# Editing an antibody Fv against a Burkholderiaceae DUF1376 protein

A histidine sits in a short loop between helices of the target, a DUF1376 domain-containing protein from Burkholderiaceae. It offers a binder both a ring to lean against and neighboring backbone for hydrogen bonds. The structures and binding effects described here were all computed, and they would need experiments to confirm them.

Target sequence, possibly one domain of the protein: MKLPFRQLDIGERIERTLHLSIAEIGTLTFLEDLYWRTGELPPKSALETTYVARGGDPAVLAKVLKTYFPKRKAPHLDQDRAKAIAKIETNRVNGRKGGRPSTLKPEAAEADF

Starting Fv: VH: QVQLVQSGAEVKKPGSSVKVSCKASGGTFSSLLISWVRQAPGQGLEWMGWIVPSLRLTNYAQKFQGRVIITADESSNTAYMELNSLKSEDTAVYYCAKLGERIPGDDDPSGPYAFDIWGQGTMVTVSS VL: DIVLTQTPLSLPVSLGDQASISCRSSQSVKDYYGFNRLHWYLQKPGQSPKLLIYKVSNRFSGVPDRFSGSGSGTDFTLKISRVEAEDLGVYFCSQNRGLRSFTFGAGTKLELK

Computed backbone of the complex, before any changes:
Amino acid sequence: MKLPFRQLDIGERIERTLHLSIAEIGTLTFLEDLYWRTGELPPKSALETTYVARGGDPAVLAKVLKTYFPKRKAPHLDQDRAKAIAKIETNRVNGRKGGRPSTLKPEAAEADF
Amino acid sequence: QVQLVQSGAEVKKPGSSVKVSCKASGGTFSSLLISWVRQAPGQGLEWMGWIVPSLRLTNYAQKFQGRVIITADESSNTAYMELNSLKSEDTAVYYCAKLGERIPGDDDPSGPYAFDIWGQGTMVTVSS
Amino acid sequence: DIVLTQTPLSLPVSLGDQASISCRSSQSVKDYYGFNRLHWYLQKPGQSPKLLIYKVSNRFSGVPDRFSGSGSGTDFTLKISRVEAEDLGVYFCSQNRGLRSFTFGAGTKLELK
Repeated sequence: MKLPFRQLDIGERIERTLHLSIAEIGTLTFLEDLYWRTGELPPKSALETTYVARGGDPAVLAKVLKTYFPKRKAPHLDQDRAKAIAKIETNRVNGRKGGRPSTLKPEAAEADF
Repeated sequence: QVQLVQSGAEVKKPGSSVKVSCKASGGTFSSLLISWVRQAPGQGLEWMGWIVPSLRLTNYAQKFQGRVIITADESSNTAYMELNSLKSEDTAVYYCAKLGERIPGDDDPSGPYAFDIWGQGTMVTVSS
Repeated sequence: DIVLTQTPLSLPVSLGDQASISCRSSQSVKDYYGFNRLHWYLQKPGQSPKLLIYKVSNRFSGVPDRFSGSGSGTDFTLKISRVEAEDLGVYFCSQNRGLRSFTFGAGTKLELK
């Protein structure tokens, strides 16, 4: 399932990346965005080709993949994706019943991204 | 290698304030996370808060919110911890410590993220 | 707050003994990326604490290989294979799952019988 939105605590993100280089932060963001949408990474060759074409150092890509995507999975995102998918399914059920728009507030949607 | 050198011991009266300094040498001060941890006599360790000087970021432990002020002076590579409204229960050794940087030559960017360098400690005694 | 419970609080040994210290957390110490941010410090009498083990099992620079850390879930262990005189002191486990709360165990005093 493709997911278009992700909620981030910006202060917490700054804190947990304080020790990373700008290249590593950019690489991590690139990979997390790709993973967030579909629940998986694109094939390794396609990732590397695209990353290098954008001026990335493939050694940095390899380090970030090895560290943060063990076995090409992102455990840190899987839990949040599961919550987001469950939220979308709740909204679809309410919409199929032909009822009023979901009672979920924008703030609740923010909390479930 | 970074070294942290703290100011000398202090004797204070209840109700007063203390300001302990922590000078960093042998590294780049502005990017460090400098934390303050105290230890009452015969007791365990208690985190107080931290600062990242270059980003002007601070965070305080709930217990000390409103009584502790952590600051830094980048020109002197020095962090400060000020504790206000002192009580006898604040008698302790106060440590500064830095959050660990990456291990040199390491392929693992996740780092230690633990207090790898500690100052020598500053004894603050609060008594009438 | 994550409470760390160390056992035992006092551990009398003879030189050359194996020593084992337990640290149990009240909840997960996994950070956002899934790393267990559980660390061990040694404080010798009259000295500052010194980092021994970070992220459960990684020995810090200069720490002898007789020190080892292990654990999973909420249960963590520090082992000393052959206690030497310089190993005497108080051992603290610590967690910083994020940078918004740091907690320490009460300490385990390793002392001669």

Numbering runs sequentially along each chain and follows no antibody scheme. Binder residues carry VH or VL, and all others belong to the target.

In the starting model, CDR-H3 lay against that histidine, His19, while VH Arg102 formed a salt bridge with Glu24. CDR-L1 placed aromatic rings on the helical surface around Arg16, Tyr68 and His76. Glu15 was surrounded by VH Trp50, VL Leu99 and VL Arg100. Each variant was built on, and compared with, the best design up to that point, called the parent sequence.

## CDR-H3 and its light-chain neighbors

Predicted affinity rose with VH Gly100Leu/Tyr113Phe. In CDR-H3, VH Tyr113 had rested against His19 and hydrogen-bonded to the backbone of Glu15. Phenylalanine kept the ring contact without that bond, and neither glycine nor leucine at VH 100 touched the target consistently. Elsewhere, VH Asn59 gained a hydrogen bond to Glu15, VH Arg102 to the backbone of His19, and the VH Pro109 backbone to Tyr68, while VL Tyr33 lost its bond to Arg16. The loop may have settled into a better fit, although neither edit could be credited separately. This variant became the parent sequence.

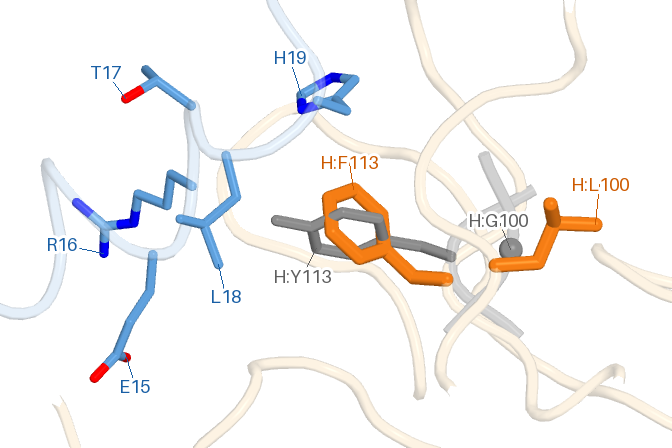
VH Gly100Leu/Tyr113Phe is shown near target Glu15, Leu18 and His19, with old side chains gray, new ones orange and target residues blue. In every panel, a dashed line is a polar contact in that particular model; the text goes by what most predictions agree on, which may be fewer bonds.

With VH Asp107Glu/VL Arg100Tyr, predicted affinity fell sharply, and the complex could no longer be modelled reliably. VH Asp107 in CDR-H3 had only grazed Lys63, whereas VL Arg100 in CDR-L3 had formed salt bridges with Asp9 and Glu15. Tyrosine cannot supply a positive charge to those carboxylates, which made it the likelier culprit, though the edits were not separated. Both were discarded.

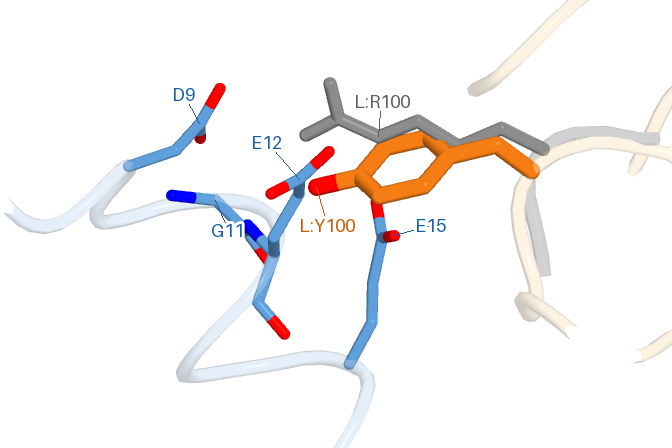
VL Arg100Tyr, overlaid on the parent's pose, is shown with target Asp9, Glu12 and Glu15.

VH Glu101Val/VL Phe35Tyr left predicted affinity essentially unchanged. Valine in CDR-H3 lay against His19, as glutamate had. In CDR-L1, VL Phe35 had contacted Thr67 and Tyr68, while tyrosine stayed on Thr67 and hydrogen-bonded to its backbone but gave up Tyr68. This looked like an even trade, and the parent sequence was retained.

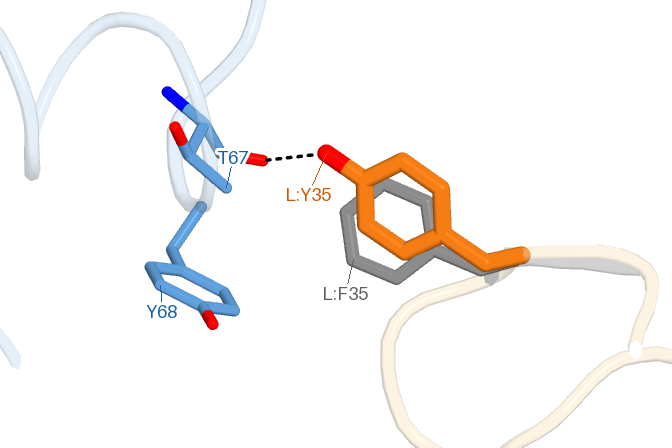
VL Phe35Tyr is shown beside target Thr67 and Tyr68.

## The surface from Ile14 to His19

The CDR-H2 edit VH Leu55Met was computed to be neutral. Leucine had just brushed Ile14 and Leu18, and the longer, more flexible methionine settled against Leu18. That nonpolar pairing was chemically reasonable but apparently added little, and it was not kept.

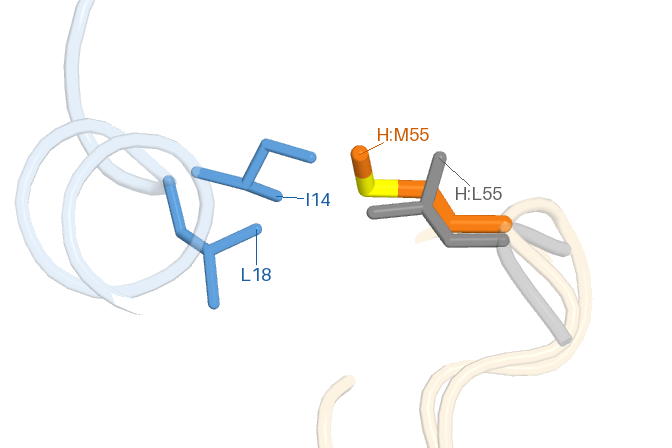
VH Leu55Met is shown next to target Ile14 and Leu18.

Predicted affinity was about the same with VH Asn59His, also in CDR-H2. Asparagine had hydrogen-bonded to Glu15, whereas histidine made no consistent contact. The bond seemed dispensable, perhaps because water could replace it and Glu15 already had VL Arg100 as a partner. Asparagine stayed.

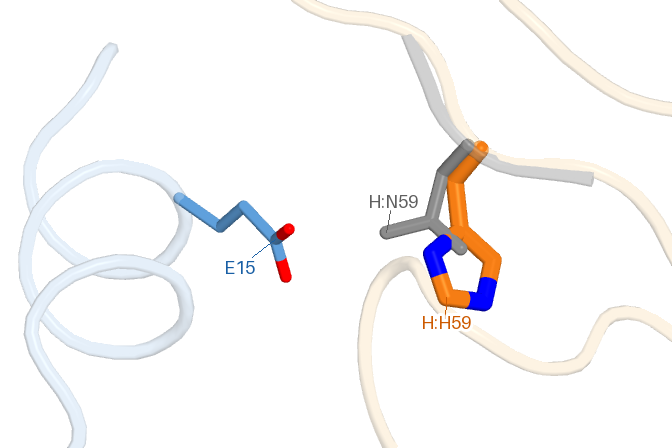
VH Asn59His is shown with target Glu15.

VH Glu101Pro made no appreciable difference to predicted affinity. Proline touched His19 just as glutamate had and reached nothing new. Removing the charge and restricting the backbone were evidently not enough to help, so the edit was left behind.

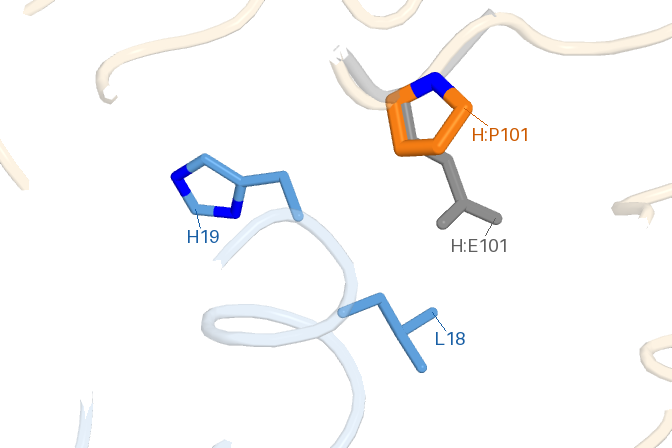
VH Glu101Pro is shown beside target Leu18 and His19.

In CDR-L3, VL Leu99Phe was computed to be neither favorable nor unfavorable. Both side chains leaned against Glu15. A glutamate offers only a short nonpolar stretch, which may explain why the larger ring gained nothing. The parent sequence kept its leucine.

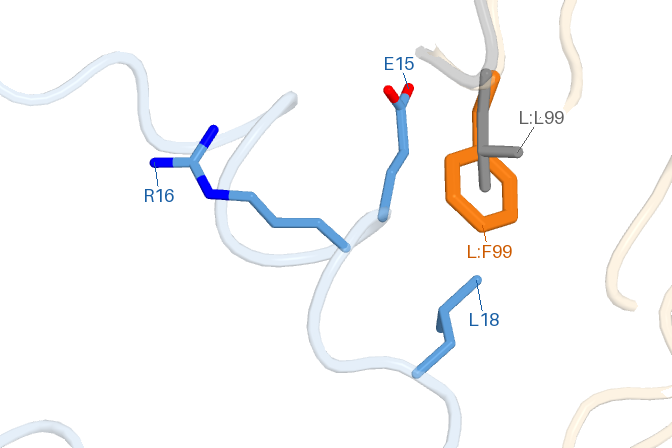
VL Leu99Phe is shown with target Glu15, Arg16 and Leu18.

## The helical face and the adjoining loop

Predicted affinity was far lower for VH Ser110Ala/VL Tyr33Thr, which yielded no trustworthy model of the complex. VH Ser110 in CDR-H3 had made only glancing contact with His19, Thr67 and Tyr68. VL Tyr33 in CDR-L1 had nestled among Arg16, Leu28, Tyr68 and His76, a space that a short, branched threonine could hardly fill. Loss of the ring was the more plausible cause, though a contribution from the serine edit could not be excluded. Neither edit was kept.

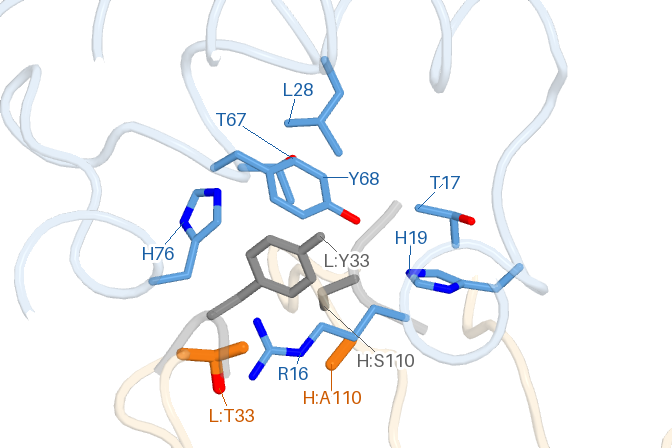
VH Ser110Ala/VL Tyr33Thr is shown among target Arg16, His19, Leu28, Thr67, Tyr68 and His76.

For VH Glu101Phe/Phe113Ala, predicted affinity held roughly level. Phenylalanine at VH 101 reached Leu18 as well as His19, where glutamate had met only the histidine. Alanine at VH 113 lost contact with His19, and the bond from the VH Pro109 backbone to Tyr68 also disappeared. A gain at one position may have cancelled a loss at the other, but the pair alone could not establish that. The parent sequence was unchanged.

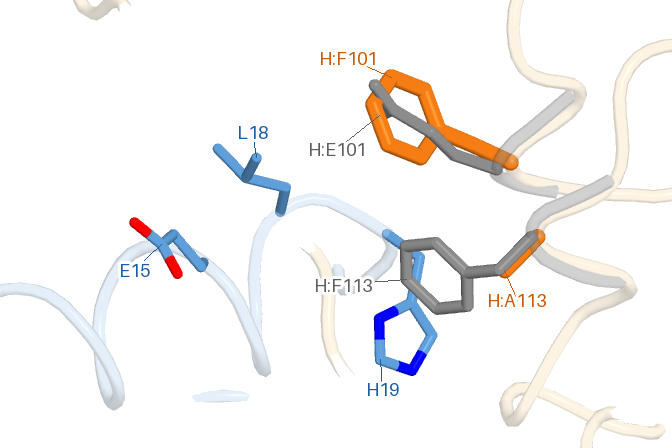
VH Glu101Phe/Phe113Ala is shown with target Glu15, Leu18 and His19.

VH Leu57Gln/VL Tyr32Trp was computed to be unfavorable. In CDR-H2, glutamine hydrogen-bonded to Glu15, where leucine had only skimmed Ile14 and Glu15. In CDR-L1, tryptophan preserved the contacts of VL Tyr32 with Arg16 and His76 but lost its hydrogen bonds to Arg6 and Asp80. A tyrosine hydroxyl can both accept and donate, which suits an arginine and an aspartate together, whereas the indole nitrogen only donates. That loss may have outweighed the new bond, and the pair was dropped.

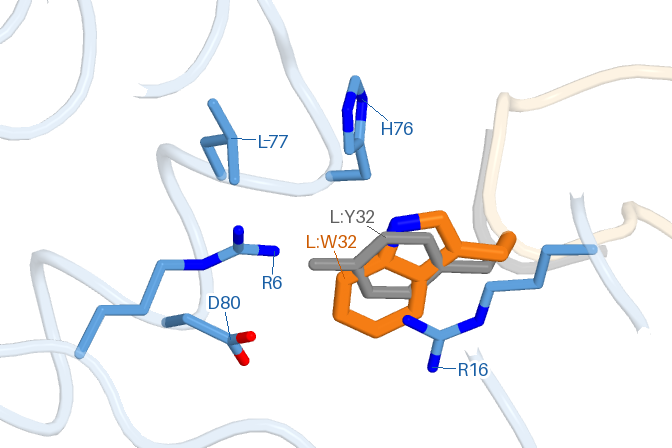
VL Tyr32Trp is shown with target Arg6, Arg16, His76 and Asp80.

Predicted affinity fell with VH Trp50Asn/VL Leu99Asn. Both original side chains, from CDR-H2 and CDR-L3 respectively, had pressed against Glu15. VH Asn50 made no lasting contact, while VL Asn99 hydrogen-bonded to the Glu15 backbone. Elsewhere, VH Val52 moved onto Leu18 and VL Tyr33 regained its bond to Arg16, but VL Tyr32 lost its bond to Asp80. Small polar groups seemed a poor substitute for the nonpolar walls around Glu15, though the cost could not be divided between the edits. Neither was carried forward.

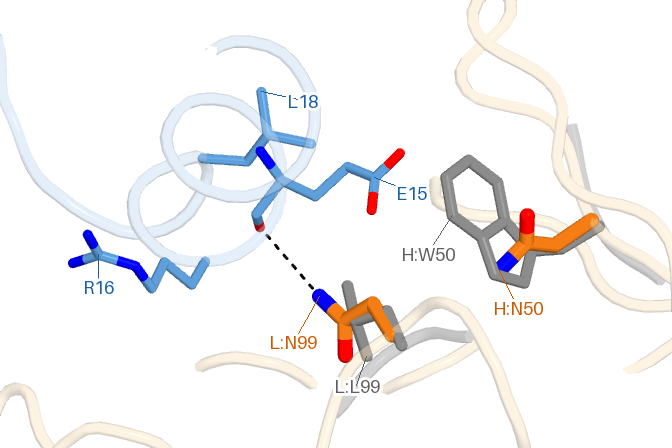
VH Trp50Asn/VL Leu99Asn is shown around target Glu15, Arg16 and Leu18.

VH Leu57Phe/VL Tyr32Pro was computed to be strongly unfavorable, and the Fv could not be placed on the target with confidence. VH Leu57 had been marginal to the interface, whereas VL Tyr32 had bonded to Arg6 and Asp80 and lain against Arg16 and His76. Proline lacks both the aromatic ring and the hydroxyl, and it could also distort CDR-L1. That offered a likely explanation, although the added bulk at VH 57 might have contributed. The variant was set aside.

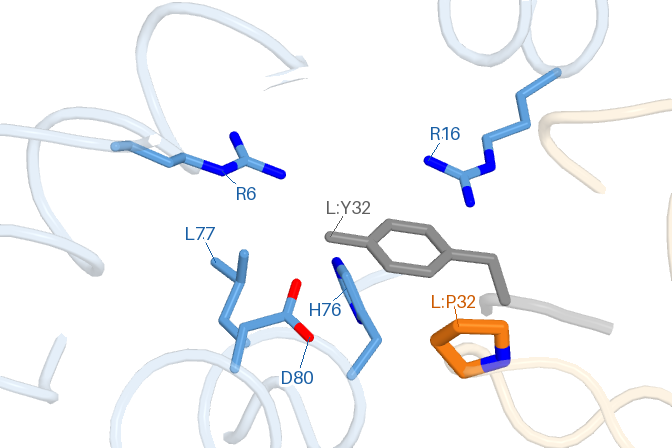
VL Tyr32Pro, overlaid on the parent's pose, is shown with target Arg6, Arg16, His76 and Asp80.

## Around Leu18, His19 and Tyr68

Predicted affinity was higher with VH Glu101Leu. Glutamate had touched only His19, while leucine covered Leu18 too, and the bond from VH Asn59 to Glu15 was lost. Nonpolar contact with Leu18 was the probable benefit, since valine and proline had neither reached it nor brought a gain. Phenylalanine had reached it, but only in a variant that also lacked the VH Phe113 ring. This variant became the parent sequence.

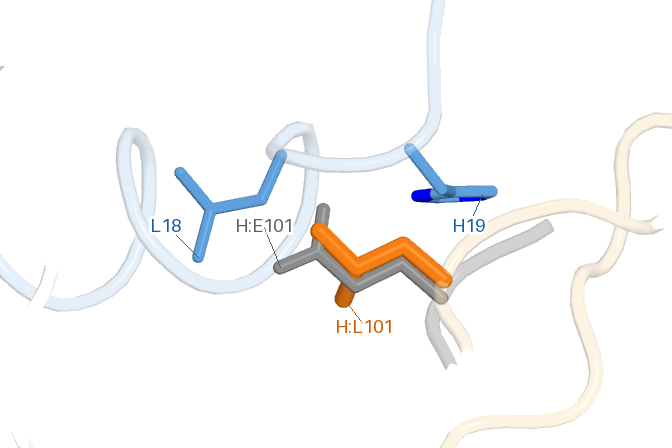
VH Glu101Leu is shown beside target Leu18 and His19.

VL Tyr33Leu lowered predicted affinity. Leucine still touched Tyr68 and His76 but no longer met Arg16 or Leu28. The effect spread: VH Pro109 lost both its packing and its backbone bond with Tyr68, and VL Tyr32 lost its bond to Arg6. As this edit came alone, it suggested that hydrophobicity was insufficient here, and that the long, flat tyrosine both filled the site and steadied its neighbors. Tyrosine was retained.

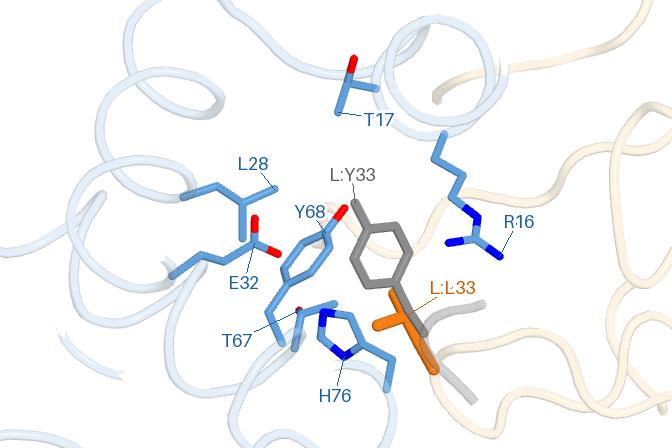
VL Tyr33Leu is shown among target Arg16, Leu28, Tyr68 and His76.

With VH Val52Lys/Ser110Thr, predicted affinity hardly moved. In CDR-H2, lysine lay against Leu18, presumably through its aliphatic stem, where valine had only brushed it. Threonine, like serine, stayed at the fringe of His19, Thr67 and Tyr68, and the bond from VH Asn59 to Glu15 returned. These adjustments brought no net benefit and were not adopted.

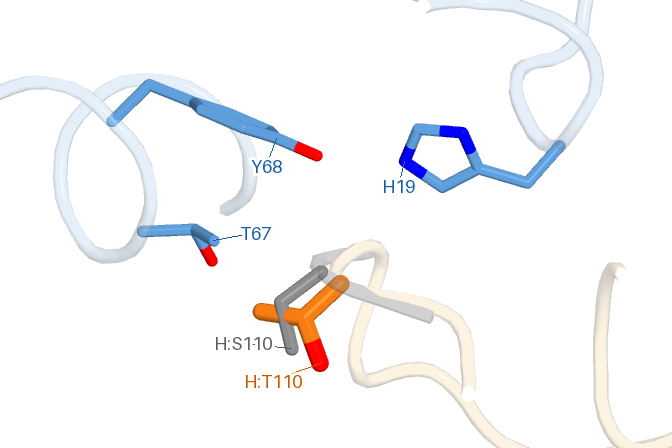
VH Ser110Thr is shown near target His19, Thr67 and Tyr68.

## The complex and the target's preferences

The best design overall carried VH Gly100Leu/Glu101Leu/Tyr113Phe, all in CDR-H3, with VL unchanged. Its predicted affinity was much higher than that of the starting Fv, and its interface was modelled with confidence.

Final Fv: VH: QVQLVQSGAEVKKPGSSVKVSCKASGGTFSSLLISWVRQAPGQGLEWMGWIVPSLRLTNYAQKFQGRVIITADESSNTAYMELNSLKSEDTAVYYCAKLLLRIPGDDDPSGPFAFDIWGQGTMVTVSS VL: DIVLTQTPLSLPVSLGDQASISCRSSQSVKDYYGFNRLHWYLQKPGQSPKLLIYKVSNRFSGVPDRFSGSGSGTDFTLKISRVEAEDLGVYFCSQNRGLRSFTFGAGTKLELK

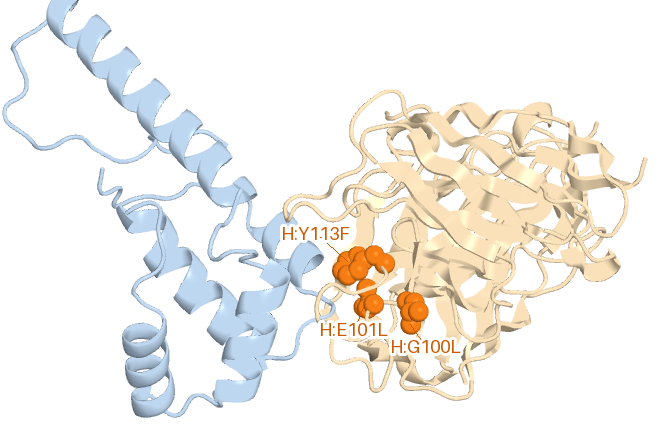
The whole final complex is shown with the target pale blue, the binder pale orange and the side chains that differ from the start as orange spheres.

At the target's Leu18 and His19, the predictions favored nonpolar cover from CDR-H3, with leucine at VH 101 spanning both. Phenylalanine at VH 113 and leucine at VH 100 were favorable as a pair. Around them in the final model, VH Pro109 made backbone hydrogen bonds to His19 and Tyr68, VH Arg102 paired with Glu24, and VH Asp107 paired with Lys63.

On the helical face, the predictions favored tyrosine at VL 33 to fill the space among Arg16, Leu28, Tyr68 and His76. With less certainty, because the edits came in pairs, they favored tyrosine at VL 32 to link Arg6 and Asp80, arginine at VL 100 for Asp9 and Glu15, and bulky nonpolar side chains at VH 50 and VL 99 around Glu15.

Extra contact with Leu18 from CDR-H2 brought no predicted gain, and the VH Asn59 hydrogen bond appeared optional. The changes to avoid, by these predictions, were shrinking the CDR-L1 tyrosines, losing the VL Tyr32 hydroxyl, removing the positive charge at VL 100, and exchanging the packing around Glu15 for small polar groups.